Improving a nanobody against a bacterial response regulator

The target is a two-component response regulator from bacteria, and the sequence below may be only one domain of it. Such proteins relay signals in bacteria, typically switched by phosphorylation.

Target sequence: MVKILLVEDNEMNRDMLKRRLFRKGYEVFIAVDGAEGVELAHSKMPDLILMDMSLPVMDGWEATRQIKADPKTKAIPVIALTAHAMAGDREKCLAAGCNDYDTKPVEFSRLLDKIEVCLKKATAP

The site is formed mainly by a helix running through A35, E36, V38, E39, L40, H42, S43 and K44. Beside it lie E62 and Q66 on another helix, and D33, V57, M58, D70 and K72 in loops. The surface mixes acidic side chains with greasy ones.

The binder is a nanobody, numbered here sequentially along its chain.

Starting binder sequence: QVQLVESGGGLVQPGGSLRLSCVASGFISNVLFRNWFRQAPGKEREFVAGVNVKTGRTYYADSVKGRFTVSRDDAKNTVYLQMNSLKPEDTGVYYCKRYDSDSGESLWGQGTQVTVSS

Co-folded model of the target and the binder:
Amino acid sequence: MVKILLVEDNEMNRDMLKRRLFRKGYEVFIAVDGAEGVELAHSKMPDLILMDMSLPVMDGWEATRQIKADPKTKAIPVIALTAHAMAGDREKCLAAGCNDYDTKPVEFSRLLDKIEVCLKKATAP
Amino acid sequence: QVQLVESGGGLVQPGGSLRLSCVASGFISNVLFRNWFRQAPGKEREFVAGVNVKTGRTYYADSVKGRFTVSRDDAKNTVYLQMNSLKPEDTGVYYCKRYDSDSGESLWGQGTQVTVSS
Repeated sequence: MVKILLVEDNEMNRDMLKRRLFRKGYEVFIAVDGAEGVELAHSKMPDLILMDMSLPVMDGWEATRQIKADPKTKAIPVIALTAHAMAGDREKCLAAGCNDYDTKPVEFSRLLDKIEVCLKKATAP
Repeated sequence: QVQLVESGGGLVQPGGSLRLSCVASGFISNVLFRNWFRQAPGKEREFVAGVNVKTGRTYYADSVKGRFTVSRDDAKNTVYLQMNSLKPEDTGVYYCKRYDSDSGESLWGQGTQVTVSS
């Protein structure tokens, strides 16, 4: 079963995405701040991370940089979830090492397509 | 059994400095982060600063950036919070925290009071 780590501090967003991903056959782990996200990435080794960028304690940009700097977790694809669909956010995603990004409010079919693309790339020889 | 014990709080005038300590005792499992939080009367607990104990990388809340510094002594299982240029807004109980990713539970210390007043 494919494991997704969802890092999101908003309870309503977490619950909605977790339910929808579960219905698509994913196992979902939850972190509510960036530091928890890095801890769980390291301990659970998910197949993909959905990283909200506006997080308490440690924001998603810093969490992503720490994940990508660690040889154990750097191969795990990270999709950034950002409130801003501006060109600056794309550049920040690339600089942090994100594999893709999507905008909030989340449109689930678009996010699911990006998840599937990232998972396919991660398993390619 | 893991315990976190904070110390070093006290009463200080605005502009003063304090250094807080957080000592971890007992069995310490795989932990990446040691974090400081604070709670002012009538407010929710808020993040202050943290450190990745494997890499030494630190991170800070905007309200304390440039004034507070996290450091550590790995031989003593201790993290420190050096607080400079203290303001009345820094008043509160300061806690250290670690997150146990195996259990999904957070461990908190008992807290140490910091009071900044003229």

In the starting model, L32 and F33 in CDR1 lie against the main helix, and the backbone of each hydrogen-bonds to target E39. In CDR2, N52 hydrogen-bonds to target Q66 and R57 forms a salt bridge with target E62. In CDR3, Y99 rests on target E36 and E39. The structures and the outcomes below are all model-based predictions; none has been tested by experiment.

1. Problem: Does R to S at position 57, in CDR2, compromise recognition of the target?
Solution: No, predicted recognition improves, and S57 joins the current lead. R57 pairs with target E62 and also lies against Q66, but its positive charge sits close to target R65. S57 gives up the salt bridge and makes only slight contact with E62 and Q66. Relief from the like charge of R65 may outweigh the lost pairing.

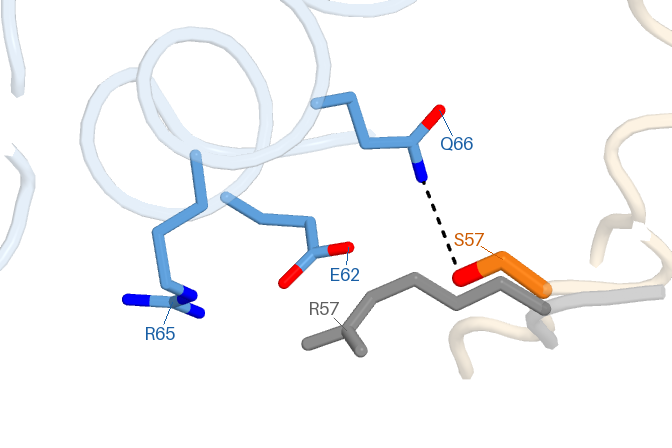
Close-up of R to S at position 57, with the old side chain in gray, the new one in orange and target residues E62, R65 and Q66 in blue. Here and below, any dashes link polar atoms that lie close in one sampled model; the text follows the consensus of the predictions, so the two can differ.

2. Problem: Would N to D at position 30 together with F to I at position 33, both in CDR1, hurt how this binder sticks to the target?
Solution: No, the pair is predicted to help, and both substitutions are carried forward. D30 gains a hydrogen bond to target H42, which N30 only grazes. F33 covers A35, V38, E39, M58 and Q66; I33 keeps its backbone hydrogen bond to E39 but loses that broad packing. Nearby, K54 now meets D70 and S57 meets Q66, while L32 leaves V38. The contacts don't settle why the pair wins, or which half matters.

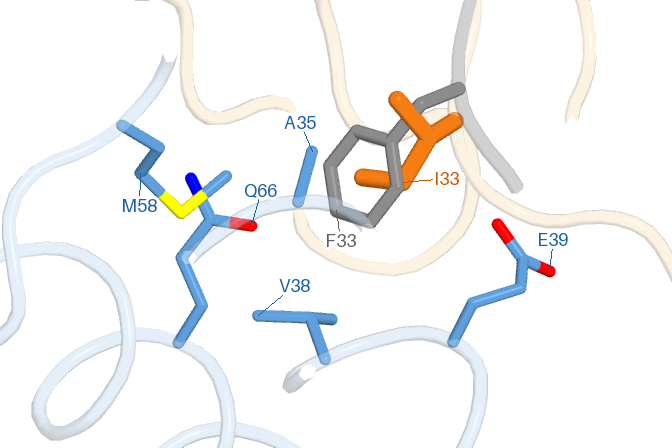
Close-up of F to I at position 33, with target residues A35, V38, E39, M58 and Q66.

3. Problem: If the I to N variant at position 33 were made, would it lose grip on the target?
Solution: Yes, its grip is predicted to loosen greatly, so I33 stays. N33 keeps the backbone hydrogen bond to target E39, adds a second hydrogen bond to that residue and touches A35. On paper that is more contact, not less. The likely cost is a polar side chain placed in a pocket lined partly by greasy A35, V38 and M58.

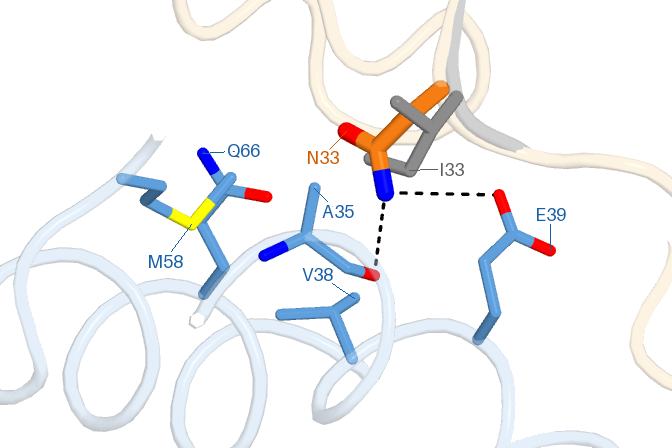
Close-up of I to N at position 33, with target residues A35, V38, E39, M58 and Q66.

4. Problem: Is S to F at position 106, in CDR3, expected to increase the affinity of the binder for the target?
Solution: Yes, an increase is expected, and F106 enters the current lead. S106 has no lasting contact with the target, whereas F106 lies across E36, E39 and L40. V31 and I33 also settle against E39, and Y59 reaches A35; in exchange, L32 loses packing on E39, S57 on Q66 and Y99 on E36. A large aromatic ring probably pays here by covering surface that serine leaves bare.

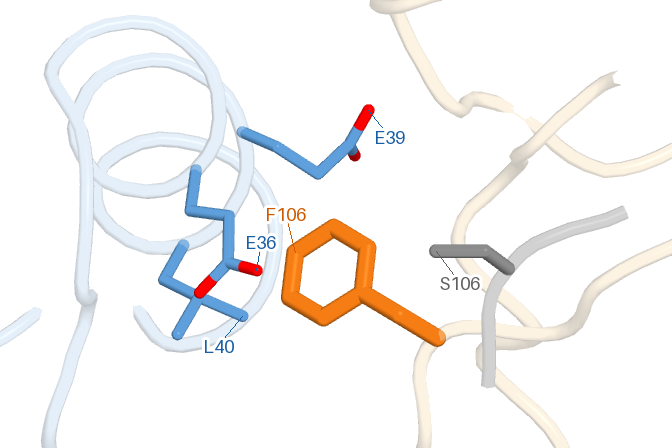
Close-up of S to F at position 106, with target residues E36, E39 and L40.

5. Problem: Does I to L at position 33, combined with K to R at position 97 in CDR3, compromise recognition of the target?
Solution: Yes, recognition is predicted to be badly compromised, and neither substitution is kept. L33 touches the same residues as I33 (A35, V38 and E39) and keeps the backbone hydrogen bond to E39. R97 holds the salt bridge K97 makes with target E36 and adds one with D33. The visible loss is at Y59, which leaves A35 and V57. That seems too little to explain so large a drop, and the two changes can't be separated.

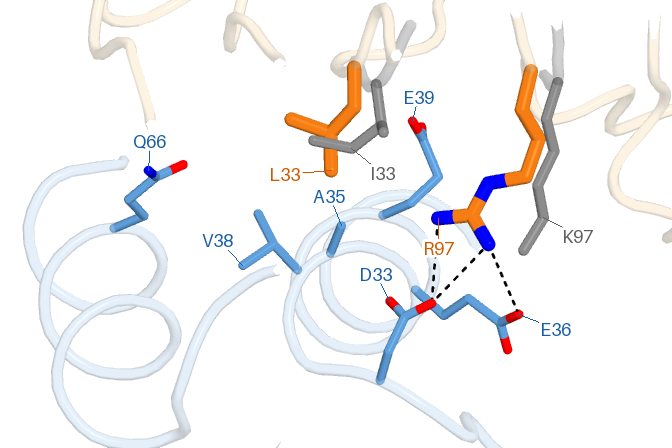
Close-up of I to L at position 33 and K to R at position 97, with target residues D33, A35, E36, V38, E39 and Q66.

6. Problem: Would L to H at position 32 in CDR1, along with Y to K at position 99 in CDR3, hurt how this binder sticks to the target?
Solution: Yes, it's predicted to hurt severely, and the current lead is unchanged. L32 lies against target H42 and its backbone hydrogen-bonds to E39; Y99 covers E39, L40 and S43. With H32 and K99, the modelling no longer places the binder reliably, so no new contacts can be read. Losing a greasy side chain and an aromatic one together may strip away too much packing, though the blame can't be divided.

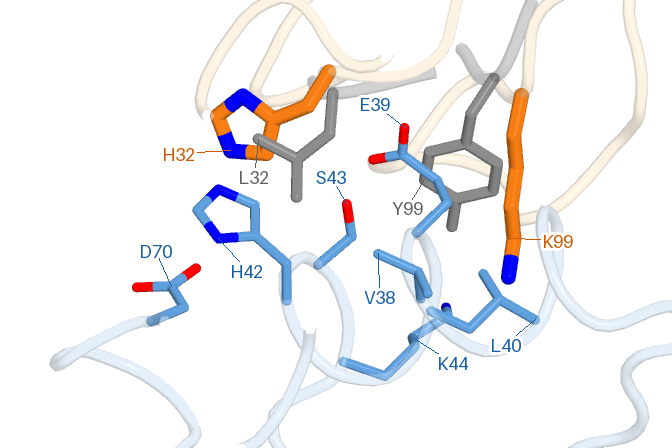
Close-up of Y to K at position 99 and L to H at position 32, laid onto the earlier design's pose, with target residues V38, E39, L40, H42, S43, K44 and D70.

7. Problem: If the variant with I to N at position 33 and N to T at position 52, in CDR2, were made, would it lose grip on the target?
Solution: Yes, its grip is predicted to loosen greatly, and both original residues remain. I33 packs against A35, V38 and E39, while N52 hydrogen-bonds to target Q66. The variant yields no trustworthy placement. N33 also failed alone in an earlier lead, so its polarity is a likely contributor; what T52 adds is unknown.

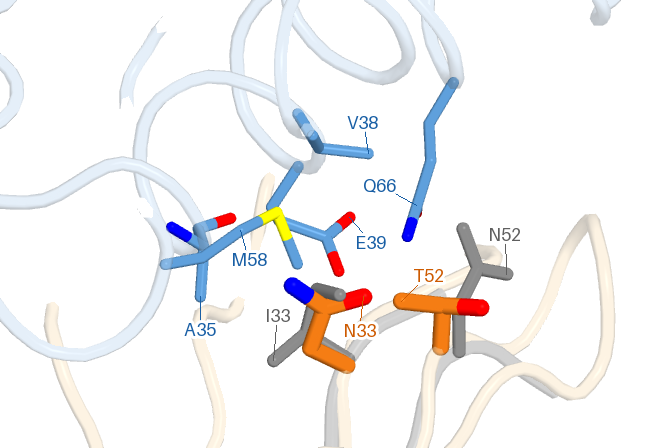
Close-up of I to N at position 33 and N to T at position 52, laid onto the earlier design's pose, with target residues A35, V38, E39, M58 and Q66.

8. Problem: Is D to N at position 30, paired with N to A at position 52, expected to increase the affinity of the binder for the target?
Solution: No; a large decrease is expected, and the pair is dropped. N30 rests on target H42, which D30 only brushes. A52 still touches Q66 but loses the hydrogen bond, since alanine's side chain cannot form one. Elsewhere L32 gains E39, but V31 leaves E39, F106 leaves L40 and the salt bridge between K54 and target D70 disappears. Lost polar contacts may explain the drop, but neither substitution can be singled out.

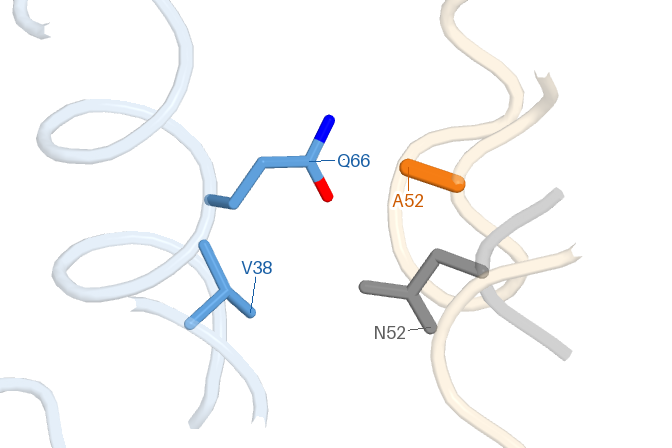
Close-up of N to A at position 52, with target residues V38 and Q66.

9. Problem: Does Y to D at position 99 compromise recognition of the target?
Solution: Yes, recognition is predicted to be badly compromised, and Y99 stays. The tyrosine packs against target E39, L40 and S43. With D99, no dependable placement emerges. This substitution stands alone, so the drop belongs to it: a small acidic side chain replaces an aromatic ring, probably losing packing and facing repulsion from E39.

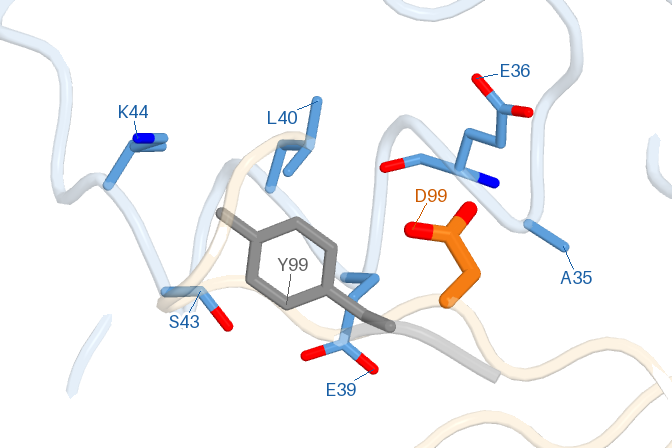
Close-up of Y to D at position 99, laid onto the earlier design's pose, with target residues A35, E36, E39, L40, S43 and K44.

10. Problem: Would V to T at position 31 in CDR1, with S to Y at position 57, hurt how this binder sticks to the target?
Solution: No, it should help, by prediction, and both substitutions join the current lead. T31 sits against target E39 just as V31 does. S57 offers a hydrogen bond to Q66; Y57 instead spreads over M58, E62 and Q66, while neighboring T55 picks up a hydrogen bond to Q66. The wider aromatic contact of Y57 is the likelier source of the gain, although T31 was not tested alone.

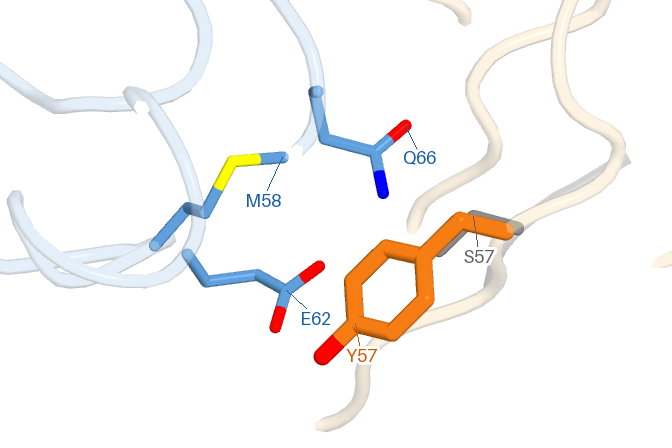
Close-up of S to Y at position 57, with target residues M58, E62 and Q66.

11. Problem: If the D to T variant at position 30 were made, would it lose grip on the target?
Solution: No, its grip is predicted to stay about the same, and the current lead keeps D30. In both versions the backbone at position 30 hydrogen-bonds to target H42. A contact made by the backbone can survive a change of side chain, which fits the flat result.

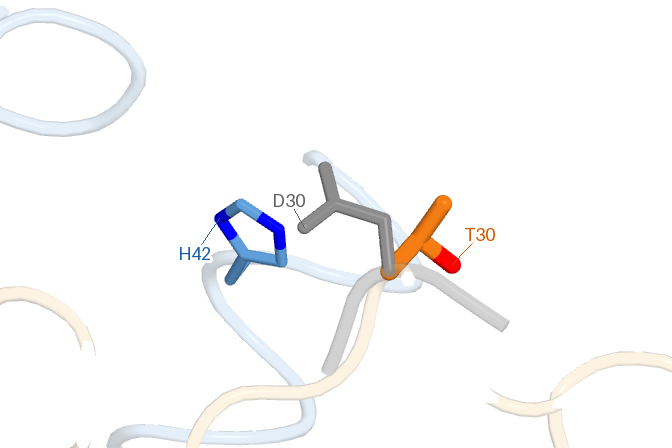
Close-up of D to T at position 30, with target residue H42.

12. Problem: Is T to S at position 55, in CDR2, expected to increase the affinity of the binder for the target?
Solution: No; no real change is expected, and T55 is retained. T55 hydrogen-bonds to target Q66 and packs against it, while S55 makes only faint contact there. Losing those contacts without a penalty suggests they contribute little.

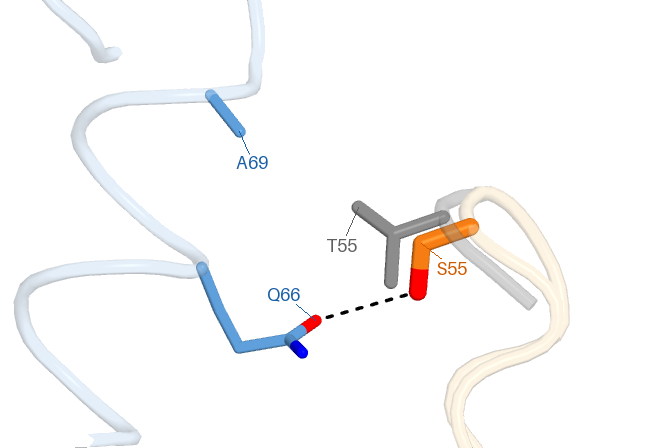
Close-up of T to S at position 55, with target residues Q66 and A69.

13. Problem: Does D to E at position 30 compromise recognition of the target?
Solution: No, predicted recognition is essentially unaffected, and D30 remains. The backbone hydrogen bond to target H42 is lost, leaving E30 with light touches on H42 and S43. Since the outcome holds without that bond, it is probably not essential.

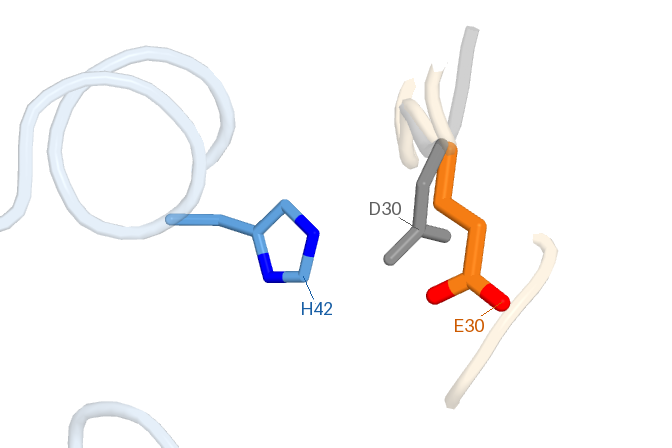
Close-up of D to E at position 30, with target residue H42.

14. Problem: Would D to N at position 30 together with F to L at position 106 hurt how this binder sticks to the target?
Solution: Yes, it's predicted to hurt, plainly though not drastically, so the current lead stands. N30 loses the backbone hydrogen bond to target H42. F106 covers E36, E39 and L40, while L106 only skims E36. K97 also drops its salt bridge with E36, and Y99 leaves S43. The smaller, non-aromatic L106 probably covers too little, but N30 may share the blame.

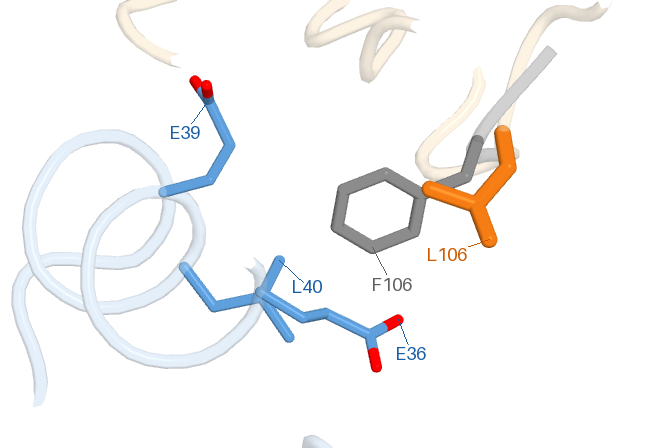
Close-up of F to L at position 106, with target residues E36, E39 and L40.

15. Problem: If the variant with N to G at position 52 and Y to V at position 57 were made, would it lose grip on the target?
Solution: Yes, its grip is predicted to loosen greatly, and neither substitution is adopted. N52 hydrogen-bonds to target Q66, and Y57 packs on M58, E62 and Q66. The variant has no reliable modelled placement. Glycine has no side chain to hydrogen-bond, and valine is much smaller than tyrosine; either loss, or both, could be responsible.

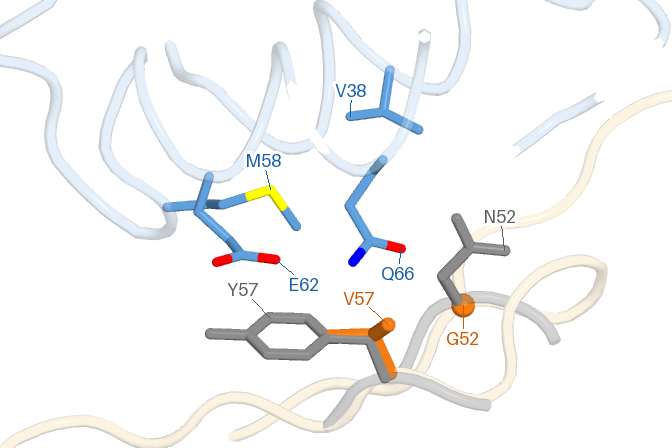
Close-up of Y to V at position 57 and N to G at position 52, laid onto the earlier design's pose, with target residues V38, M58, E62 and Q66.

16. Problem: Is I to R at position 33 expected to increase the affinity of the binder for the target?
Solution: No; a large decrease is expected, and I33 stays. I33 packs on target A35, V38 and E39, with its backbone hydrogen-bonded to E39. With R33 the model finds no credible placement. A long, charged side chain probably suits this partly greasy pocket poorly, even with acidic E39 nearby.

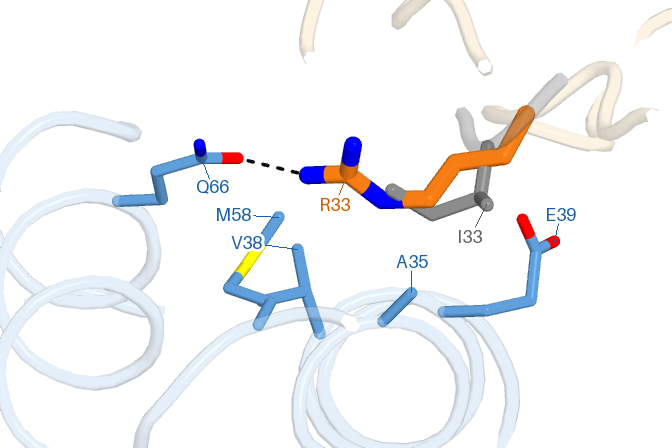
Close-up of I to R at position 33, with target residues A35, V38, E39, M58 and Q66.

The best design overall is the lead from variant 10. It carries D30, T31, I33, Y57 and F106, and is predicted to be far better than the starting binder.

Final binder sequence: QVQLVESGGGLVQPGGSLRLSCVASGFISDTLIRNWFRQAPGKEREFVAGVNVKTGYTYYADSVKGRFTVSRDDAKNTVYLQMNSLKPEDTGVYYCKRYDSDSGEFLWGQGTQVTVSS

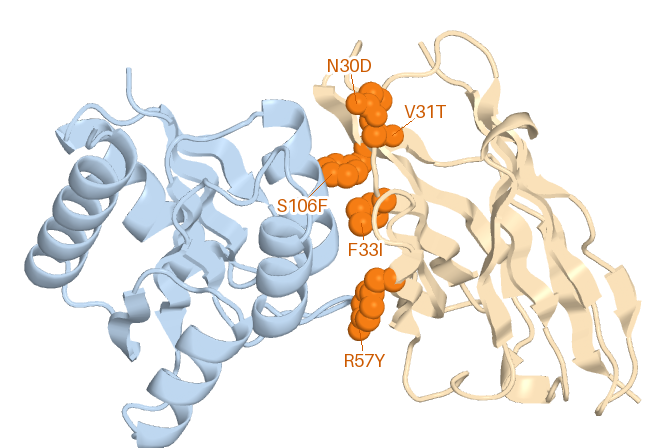
The whole final complex, with the target in pale blue, the binder in pale orange and the side chains that differ from the start shown as orange spheres.

What does this target want from a binder? The predictions favor a compact greasy residue at position 33, against A35, V38 and E39. Isoleucine serves well; asparagine and arginine each fail alone, and leucine fails only alongside K97R, so its own effect is open. They favor aromatic side chains at 99 and 106 along the main helix: aspartate at 99 is costly by itself, and phenylalanine at 106 clearly beats serine. At 57, serine improves on arginine, and tyrosine looks better still, though it arrived with T31.

N52, with its hydrogen bond to Q66, is best left alone: every variant that replaces it falls sharply, although always with a second change. L32 deserves similar caution, having been replaced only once, alongside Y99. Positions 30 and 55 look tolerant, since D, T and E at 30 perform alike, as do T and S at 55; N30 appears in two losing pairs and remains unresolved. Above all, avoid polar or charged side chains at 33 and an acidic one at 99, and don't judge a substitution by its contacts alone: N33 gains a hydrogen bond and still fares far worse.